Researcher: The target is a UspA domain-containing protein from a Thermoplasmatota archaeon.

Target sequence: MNEIRNNEKDDESILLIACYEKPYSEKSLRMIRGTIKRERPTKIIVLKVIEEPKMGDFVNTRIGKKTKEDFIDSVVDNKKKRVDEYTEDVLKITDEMEIPTEVRIRKGEVIADEIIEDYERMDIDHLIIHEGHRDLLDRLAKGEVEEDVKKEVDESQVTELE

Starting minibinder: QELEEAEEMTEEEEIKLRKFLLEVFASFGDDEDQLDELKKILRKFIEELEEQGFEAFAEIVKRFLERVEELQ

Predicted starting complex, target first:
Amino acid sequence: MNEIRNNEKDDESILLIACYEKPYSEKSLRMIRGTIKRERPTKIIVLKVIEEPKMGDFVNTRIGKKTKEDFIDSVVDNKKKRVDEYTEDVLKITDEMEIPTEVRIRKGEVIADEIIEDYERMDIDHLIIHEGHRDLLDRLAKGEVEEDVKKEVDESQVTELE
Amino acid sequence: QELEEAEEMTEEEEIKLRKFLLEVFASFGDDEDQLDELKKILRKFIEELEEQGFEAFAEIVKRFLERVEELQ
Repeated sequence: MNEIRNNEKDDESILLIACYEKPYSEKSLRMIRGTIKRERPTKIIVLKVIEEPKMGDFVNTRIGKKTKEDFIDSVVDNKKKRVDEYTEDVLKITDEMEIPTEVRIRKGEVIADEIIEDYERMDIDHLIIHEGHRDLLDRLAKGEVEEDVKKEVDESQVTELE
Repeated sequence: QELEEAEEMTEEEEIKLRKFLLEVFASFGDDEDQLDELKKILRKFIEELEEQGFEAFAEIVKRFLERVEELQ
């Protein structure tokens, strides 16, 4: 049997870890470690997804443009700071485990769309996302990230964190 | 007729603002630290709305802030 000389894709195993919305629990960090051990990726992509509020119909109010932009900037800046913090926890793990890691940043109104785009574009072998949470507003985009992602990917390639 | 007070801010504009605030709220999650940051952002928004003379809009955001405070 000869495993050598496969094309590069056959030798690559890429793990995408999406960092967004919320901090990682101790259990979630253990699950990330466990997933890395089980999947043995040759490369990890840590994708920061910064959610942008959808201006949509709000743009059509008589509120001044600068006032709207200042509010949006405050929201986005807050989210970026938090995602940066969450990402540091993940990068400690990937550094500790000595796996080549690329950090990417995407901003968008729909988090799932940003994740799916990188998943498809980079031919990801395994994806780690947060466990879906249902709350009072789960009919809005937030409650749909997990389900939207799972509709577009092979569920066997997905690990949902608690 | 229904127009004088409501036309300082139209019913359509109120709905747009409330929907937008709900979308923003949903993006912040429900833990105490995130809600504290949202409250600070909302207070700043209220101040800017008042400074620019958008008092009816500021009132809507104030009521929304009260709802957020009730969650804690």

Modeller: All structures and binding effects here are computed predictions, not measurements.

Researcher: What does L21I+V24P do to the starting binder?

Modeller: It is predicted to bind far worse. In the parent, meaning the best design so far, V24 in helix 1 rests against target P53 and F71, while L21 has no consistent target contact. The mutant cannot be placed reliably. Proline lacks the backbone NH that a helix needs, so it may distort helix 1, though L21I could contribute.

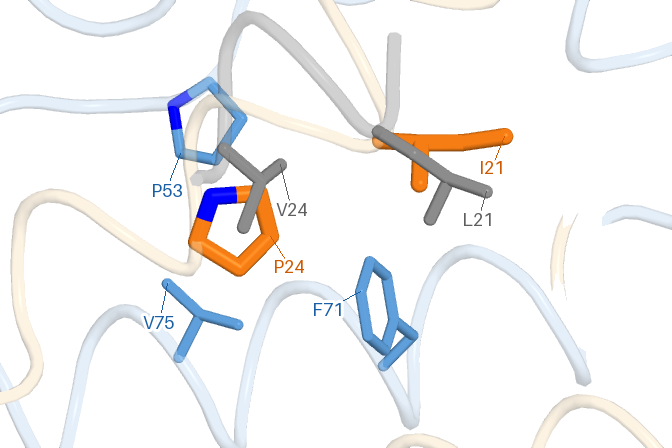
Binder V24P and L21I with target P53, F71 and V75; old side chains are gray, new ones orange and target residues blue. In every panel, a dashed line is a polar contact in that particular model; some don't hold up in repeat predictions, and the text doesn't count them.

Researcher: What about E7Q+L21K?

Modeller: That is a much poorer predicted binder. Binder loop position 7 grazes target R62 before and after, and position 21 stays off the target. Yet binder E13 loses target T61 and its hydrogen bond to the R62 backbone. If L21 supports the binder's fold, a charge there could disturb the interface indirectly.

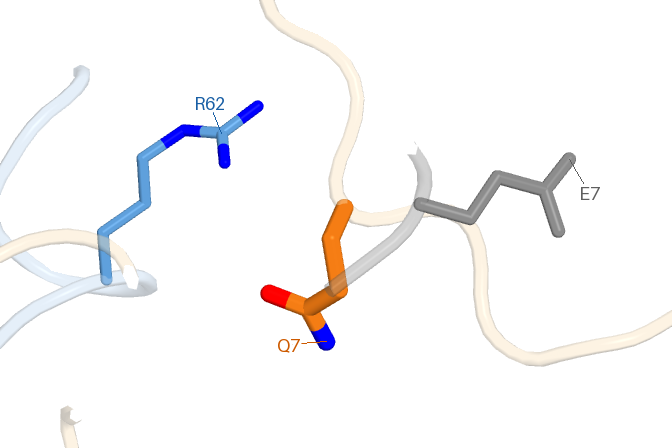
Binder E7Q beside target R62.

Researcher: And the aromatic swaps F20W+F57Y?

Modeller: The design is predicted to bind far worse. The parent's F20, in helix 1, nestles among target P53, K54, F58, F71 and I72, and its F57, in helix 3, meets target T61, R62 and I63. No dependable complex emerges for the mutant. Tryptophan's bulk or tyrosine's hydroxyl may fit badly.

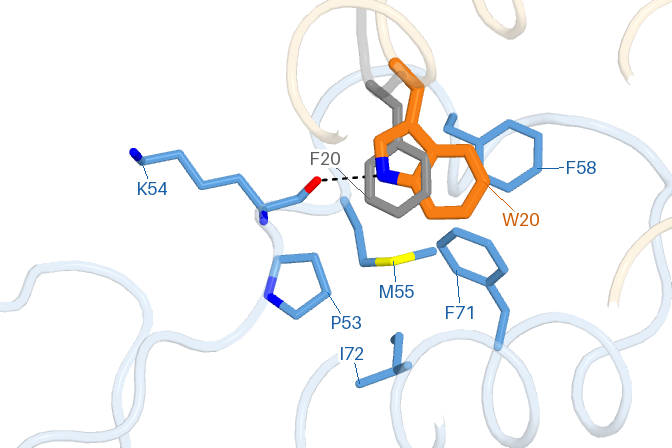
Binder F20W among target P53, K54, M55, F58, F71 and I72.

Researcher: How does E13D+V24F fare?

Modeller: Predicted binding is far worse, and the placement is uncertain. In helix 1 of the parent, E13 lies against target T61 and holds R62 through both a salt bridge and a hydrogen bond to its backbone. Aspartate keeps the charge but may not reach, while phenylalanine at 24 could crowd target P53 and F71.

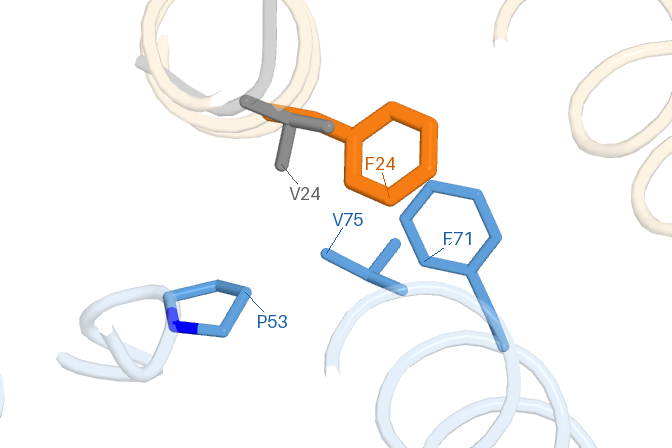
Binder V24F, overlaid on the parent's pose, with target P53, F71 and V75.

Researcher: What happens with K16R+F20W?

Modeller: It makes a far poorer predicted binder. Binder position 16, in helix 1, trades target D57 and T61 for F58. Binder W20 keeps target F71 and I72, adds V59 and hydrogen-bonds to the K54 backbone, but leaves P53 and F58. Binder E13 also loses its bond to the target backbone. Both tryptophan designs suffer, suggesting the ring is too large, though neither isolates it.

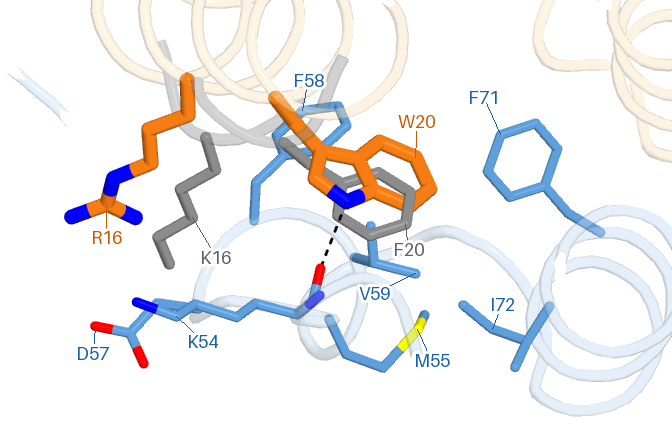
Binder F20W and K16R with target K54, M55, D57, F58, V59, F71 and I72.

Researcher: What do the predictions say about F28Q+L49Y?

Modeller: It is expected to bind much worse. The parent's F28, in helix 1, covers target V75 and N78, and its L49, in helix 2, sits against target I63 and T67. The new contacts are too uncertain to read. Plausibly, glutamine gives up hydrophobic surface and tyrosine overfills the leucine's space.

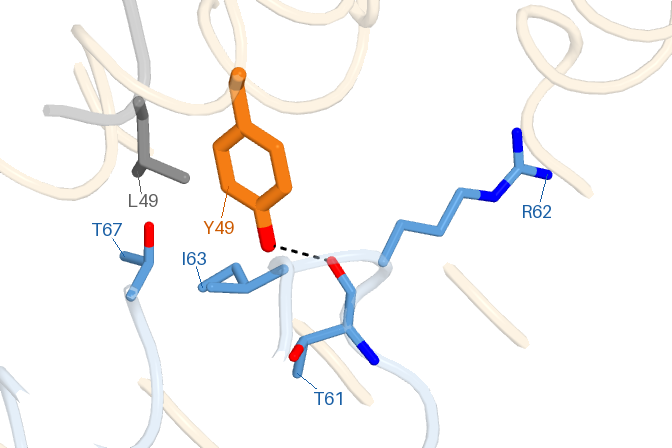
Binder L49Y near target T61, R62, I63 and T67.

Researcher: And F54L+Q72L?

Modeller: Predicted binding is about the same, so the parent stays. Leucine at binder loop position 54 meets target R62 and I63 as phenylalanine does, and terminal position 72 engages nothing steadily on the target. Binder Q52 gains hydrogen bonds to target T67 and the G64 backbone, while binder F57 loses target T61. An aromatic ring seems optional at 54.

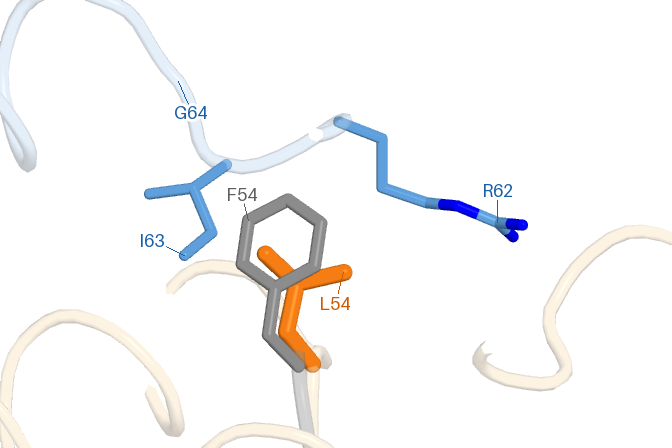
Binder F54L with target R62, I63 and G64.

Researcher: How does E7S+F20V compare?

Modeller: It is predicted to bind worse. Binder position 7 still skims target R62, but V20 reaches only target M55 in place of the phenylalanine's whole pocket. Binder L42 also loses target F71. Valine is hydrophobic, but probably too small for this site.

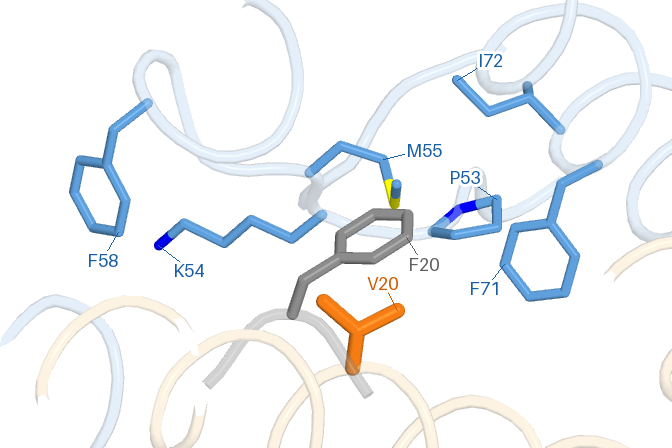
Binder F20V among target P53, K54, M55, F58, F71 and I72.

Researcher: What about K16T+F20Q?

Modeller: This is a poorer predicted binder too. Binder T16 leaves target D57 and T61 and only brushes F58, while binder Q20 exchanges the pocket for target M55. Binder E13 loses its hydrogen bond to the target R62 backbone. A flexible polar amide likely substitutes poorly for a ring among hydrophobic residues, although K16T may share the cost.

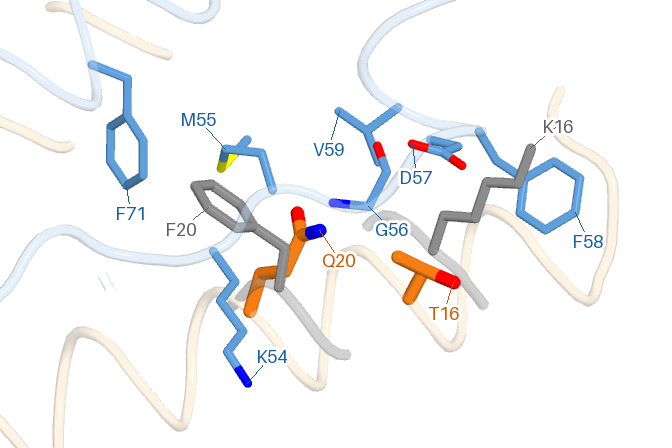
Binder F20Q and K16T with target K54, M55, D57, F58 and F71.

Researcher: What does L22R+Q52E do?

Modeller: It is predicted to bind better and becomes the parent. In binder helix 2, Q52's faint contact with target T67 becomes a hydrogen bond from E52, and a carboxylate is a good acceptor for threonine's hydroxyl. In helix 1, L22 grazes target L137, whereas R22 has no regular target partner and may suit an exposed position. Either mutation could supply the gain.

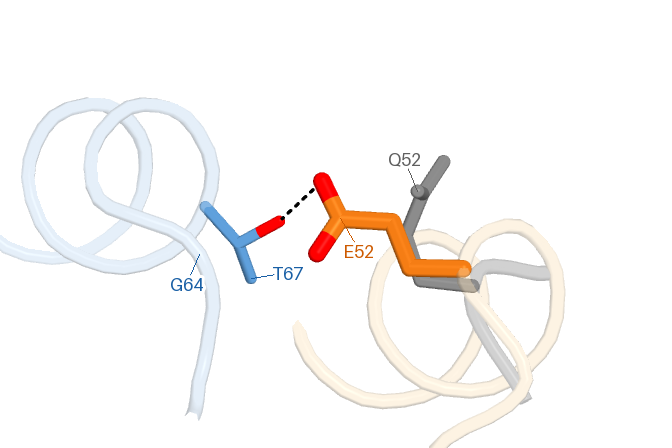
Binder Q52E beside target G64 and T67.

Researcher: On that parent, how does E13A+E37L fare?

Modeller: Predicted binding is far worse, with no trustworthy arrangement of the complex. Alanine cannot make binder E13's salt bridge or side-chain hydrogen bond with target R62. Binder E37, in helix 2, only skims target N78 in the parent, so E13A is the likelier cause.

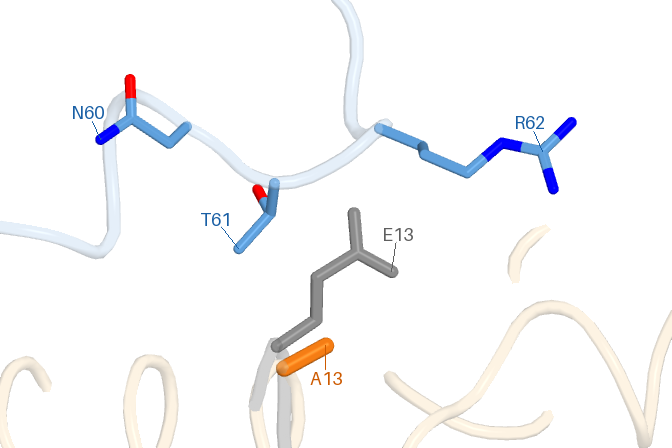
Binder E13A with target N60, T61 and R62.

Researcher: And A6N+E13K?

Modeller: The result is a much poorer predicted binder. Binder loop position 6 loses its slight contact with target R62, and K13 holds neither target T61 nor R62. Binder K16 gains a salt bridge with target D57, evidently without compensating. Reversing the charge at 13 probably turns attraction to the arginine into repulsion.

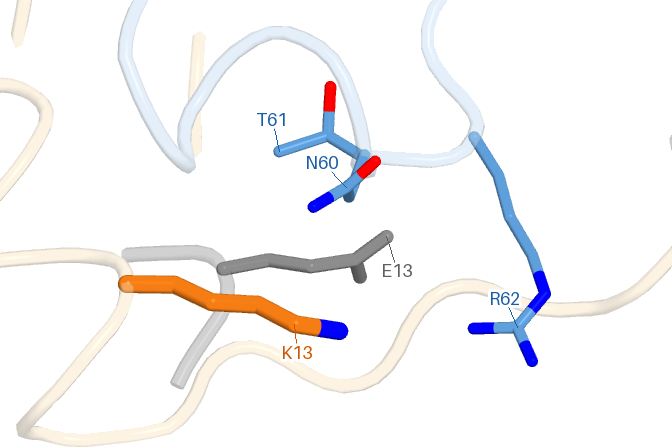
Binder E13K with target N60, T61 and R62.

Researcher: What comes of L42K+E52K?

Modeller: It is predicted to bind far worse. In the parent's helix 2, L42 leans on target F71 and E52 hydrogen-bonds to target T67; the mutant has no reliable placement. Lysine at 42 would bring charge to a hydrophobic contact, and its side chain at 52 cannot accept a hydrogen bond. Either could hurt.

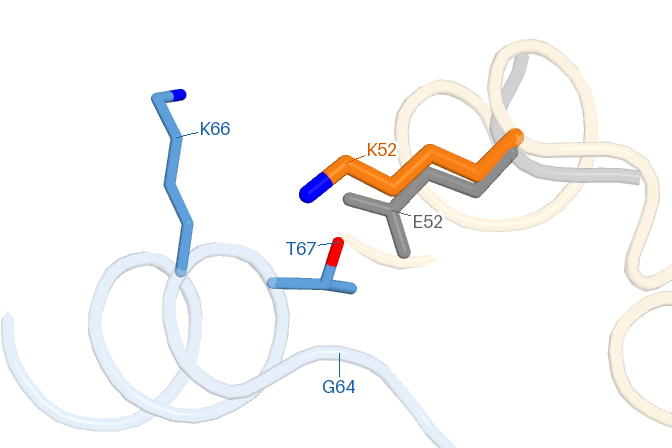
Binder E52K, overlaid on the parent's pose, with target G64, K66 and T67.

Researcher: How about E13S+E52H?

Modeller: Modelled binding is much worse. Binder S13 keeps only a glancing contact with target T61 and loses its hold on R62, while binder H52 merely brushes target T67. Both side chains can form hydrogen bonds, yet neither preserves the parent's, suggesting that reach and charge matter beyond polarity.

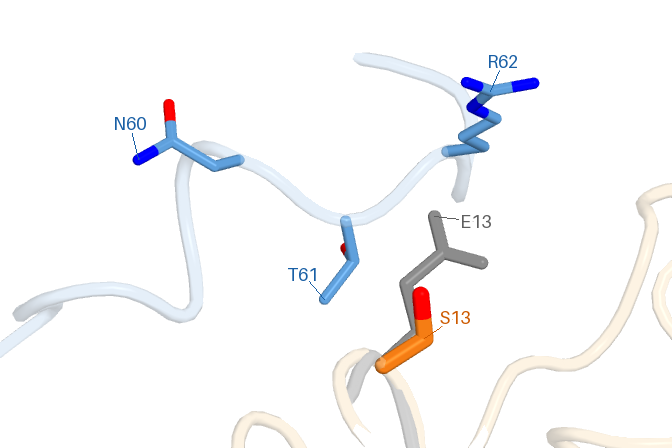
Binder E13S with target N60, T61 and R62.

Researcher: What about the hydrophobic swaps L17F+F45M?

Modeller: They give a far poorer predicted binder, whose position on the target is unresolved. The parent's L17, in helix 1, touches target F58, and its F45, in helix 2, lies against target T67 and F71. Shape may explain it: a ring could crowd position 17, while methionine lacks the flat face of F45.

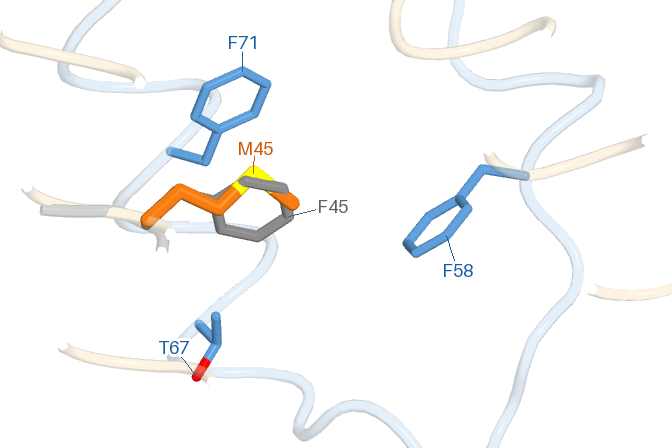
Binder F45M near target F58, T67 and F71.

Researcher: And K16E+G29K?

Modeller: This design is a better predicted binder, and both mutations carry forward. Binder E16 loses target T61 and stays against D57, now placing like charges together, while loop position 29 has no lasting target contact either way. Those contacts do not explain the gain. Elsewhere, binder V24 picks up target V75, and the backbone hydrogen bond of binder S27 moves from target K79 to R82, so a small shift in seating may help.

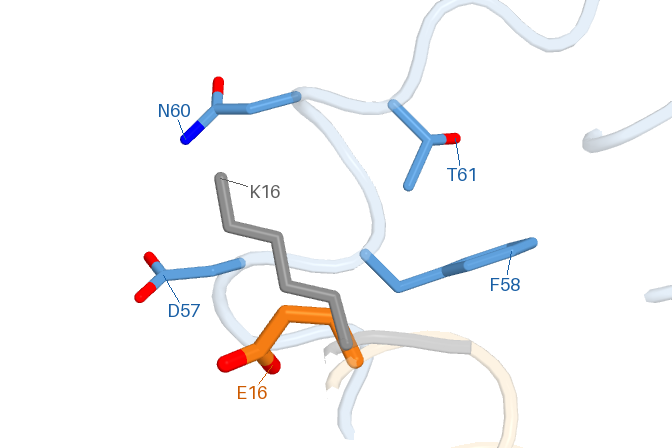
Binder K16E with target D57, F58, N60 and T61.

Researcher: What does E8D+E52D change?

Modeller: Predicted binding is essentially unchanged, and the parent is kept. Binder loop position 8 goes from grazing target R62 to hydrogen-bonding with it through the binder's backbone. Binder D52 retains the hydrogen bond to target T67, so either acidic side chain appears to serve there.

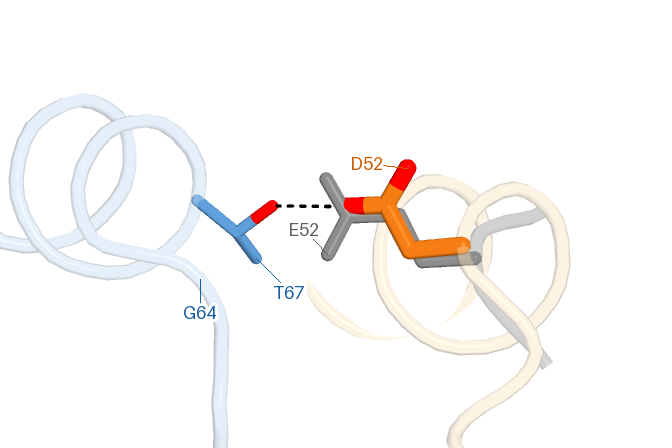
Binder E52D beside target G64 and T67.

Researcher: How does E8R+E13T fare?

Modeller: It is predicted to bind far worse, and no convincing complex forms. The parent's E8 lightly touches target R62, and its E13 makes the salt bridge to it. Threonine lacks glutamate's length and charge, and arginine at 8 could repel that same target residue.

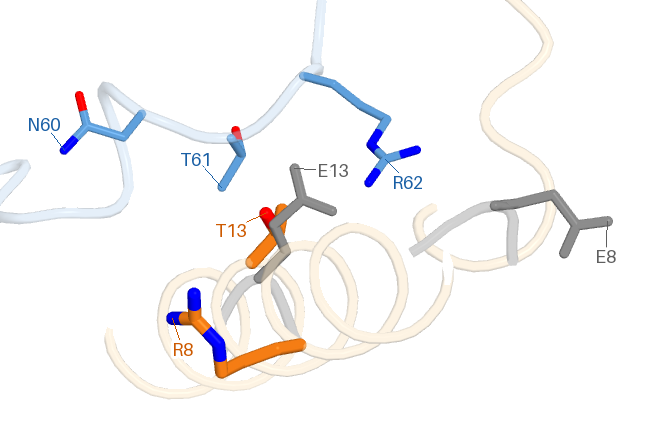
Binder E13T and E8R, overlaid on the parent's pose, with target N60, T61 and R62.

Researcher: Which design is best overall?

Modeller: The one carrying K16E+L22R+G29K+Q52E. It is predicted to bind far better than the start, and its interface is modelled with confidence.

Final sequence: QELEEAEEMTEEEEIELRKFLREVFASFKDDEDQLDELKKILRKFIEELEEEGFEAFAEIVKRFLERVEELQ

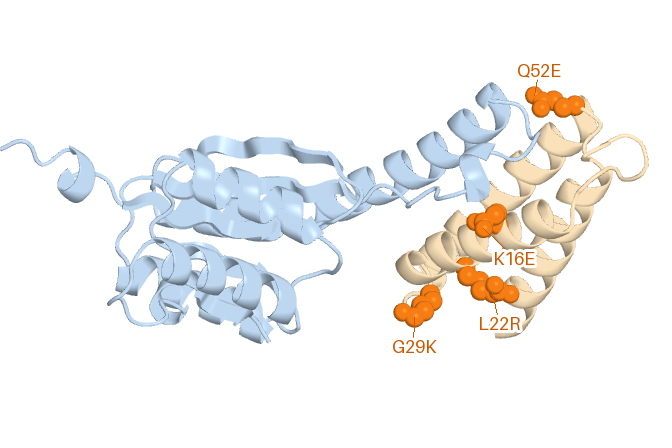
The whole final complex, with the target pale blue, the binder pale orange and side chains that differ from the start as orange spheres.

Researcher: What does this target want from a binder?

Modeller: The predictions favor a closely fitted hydrophobic face over target F58, F71, I72 and V75. Binder F20 is central, supported by L17, V24 and F28 in helix 1 and I41, L42 and F45 in helix 2. Binder L49, F54 and F57 cover target I63, with leucine apparently tolerated at 54.

Among polar contacts, they favor glutamate at binder position 13 to hold target R62. Every design replacing it, even with aspartate, is predicted to bind far worse, though each carries a second mutation. An acidic residue at binder 52 suits target T67, while binder S27 and Q34 supply hydrogen bonds to target K79 and R82. Binder E16, R22 and K29 belong to favored pairs, but their individual contributions are unknown.

With the same caution about paired mutations, the predictions argue against enlarging, shrinking or adding polarity at binder position 20, putting proline in helix 1, placing lysine at 21 or 42, and removing or reversing the charge at 13.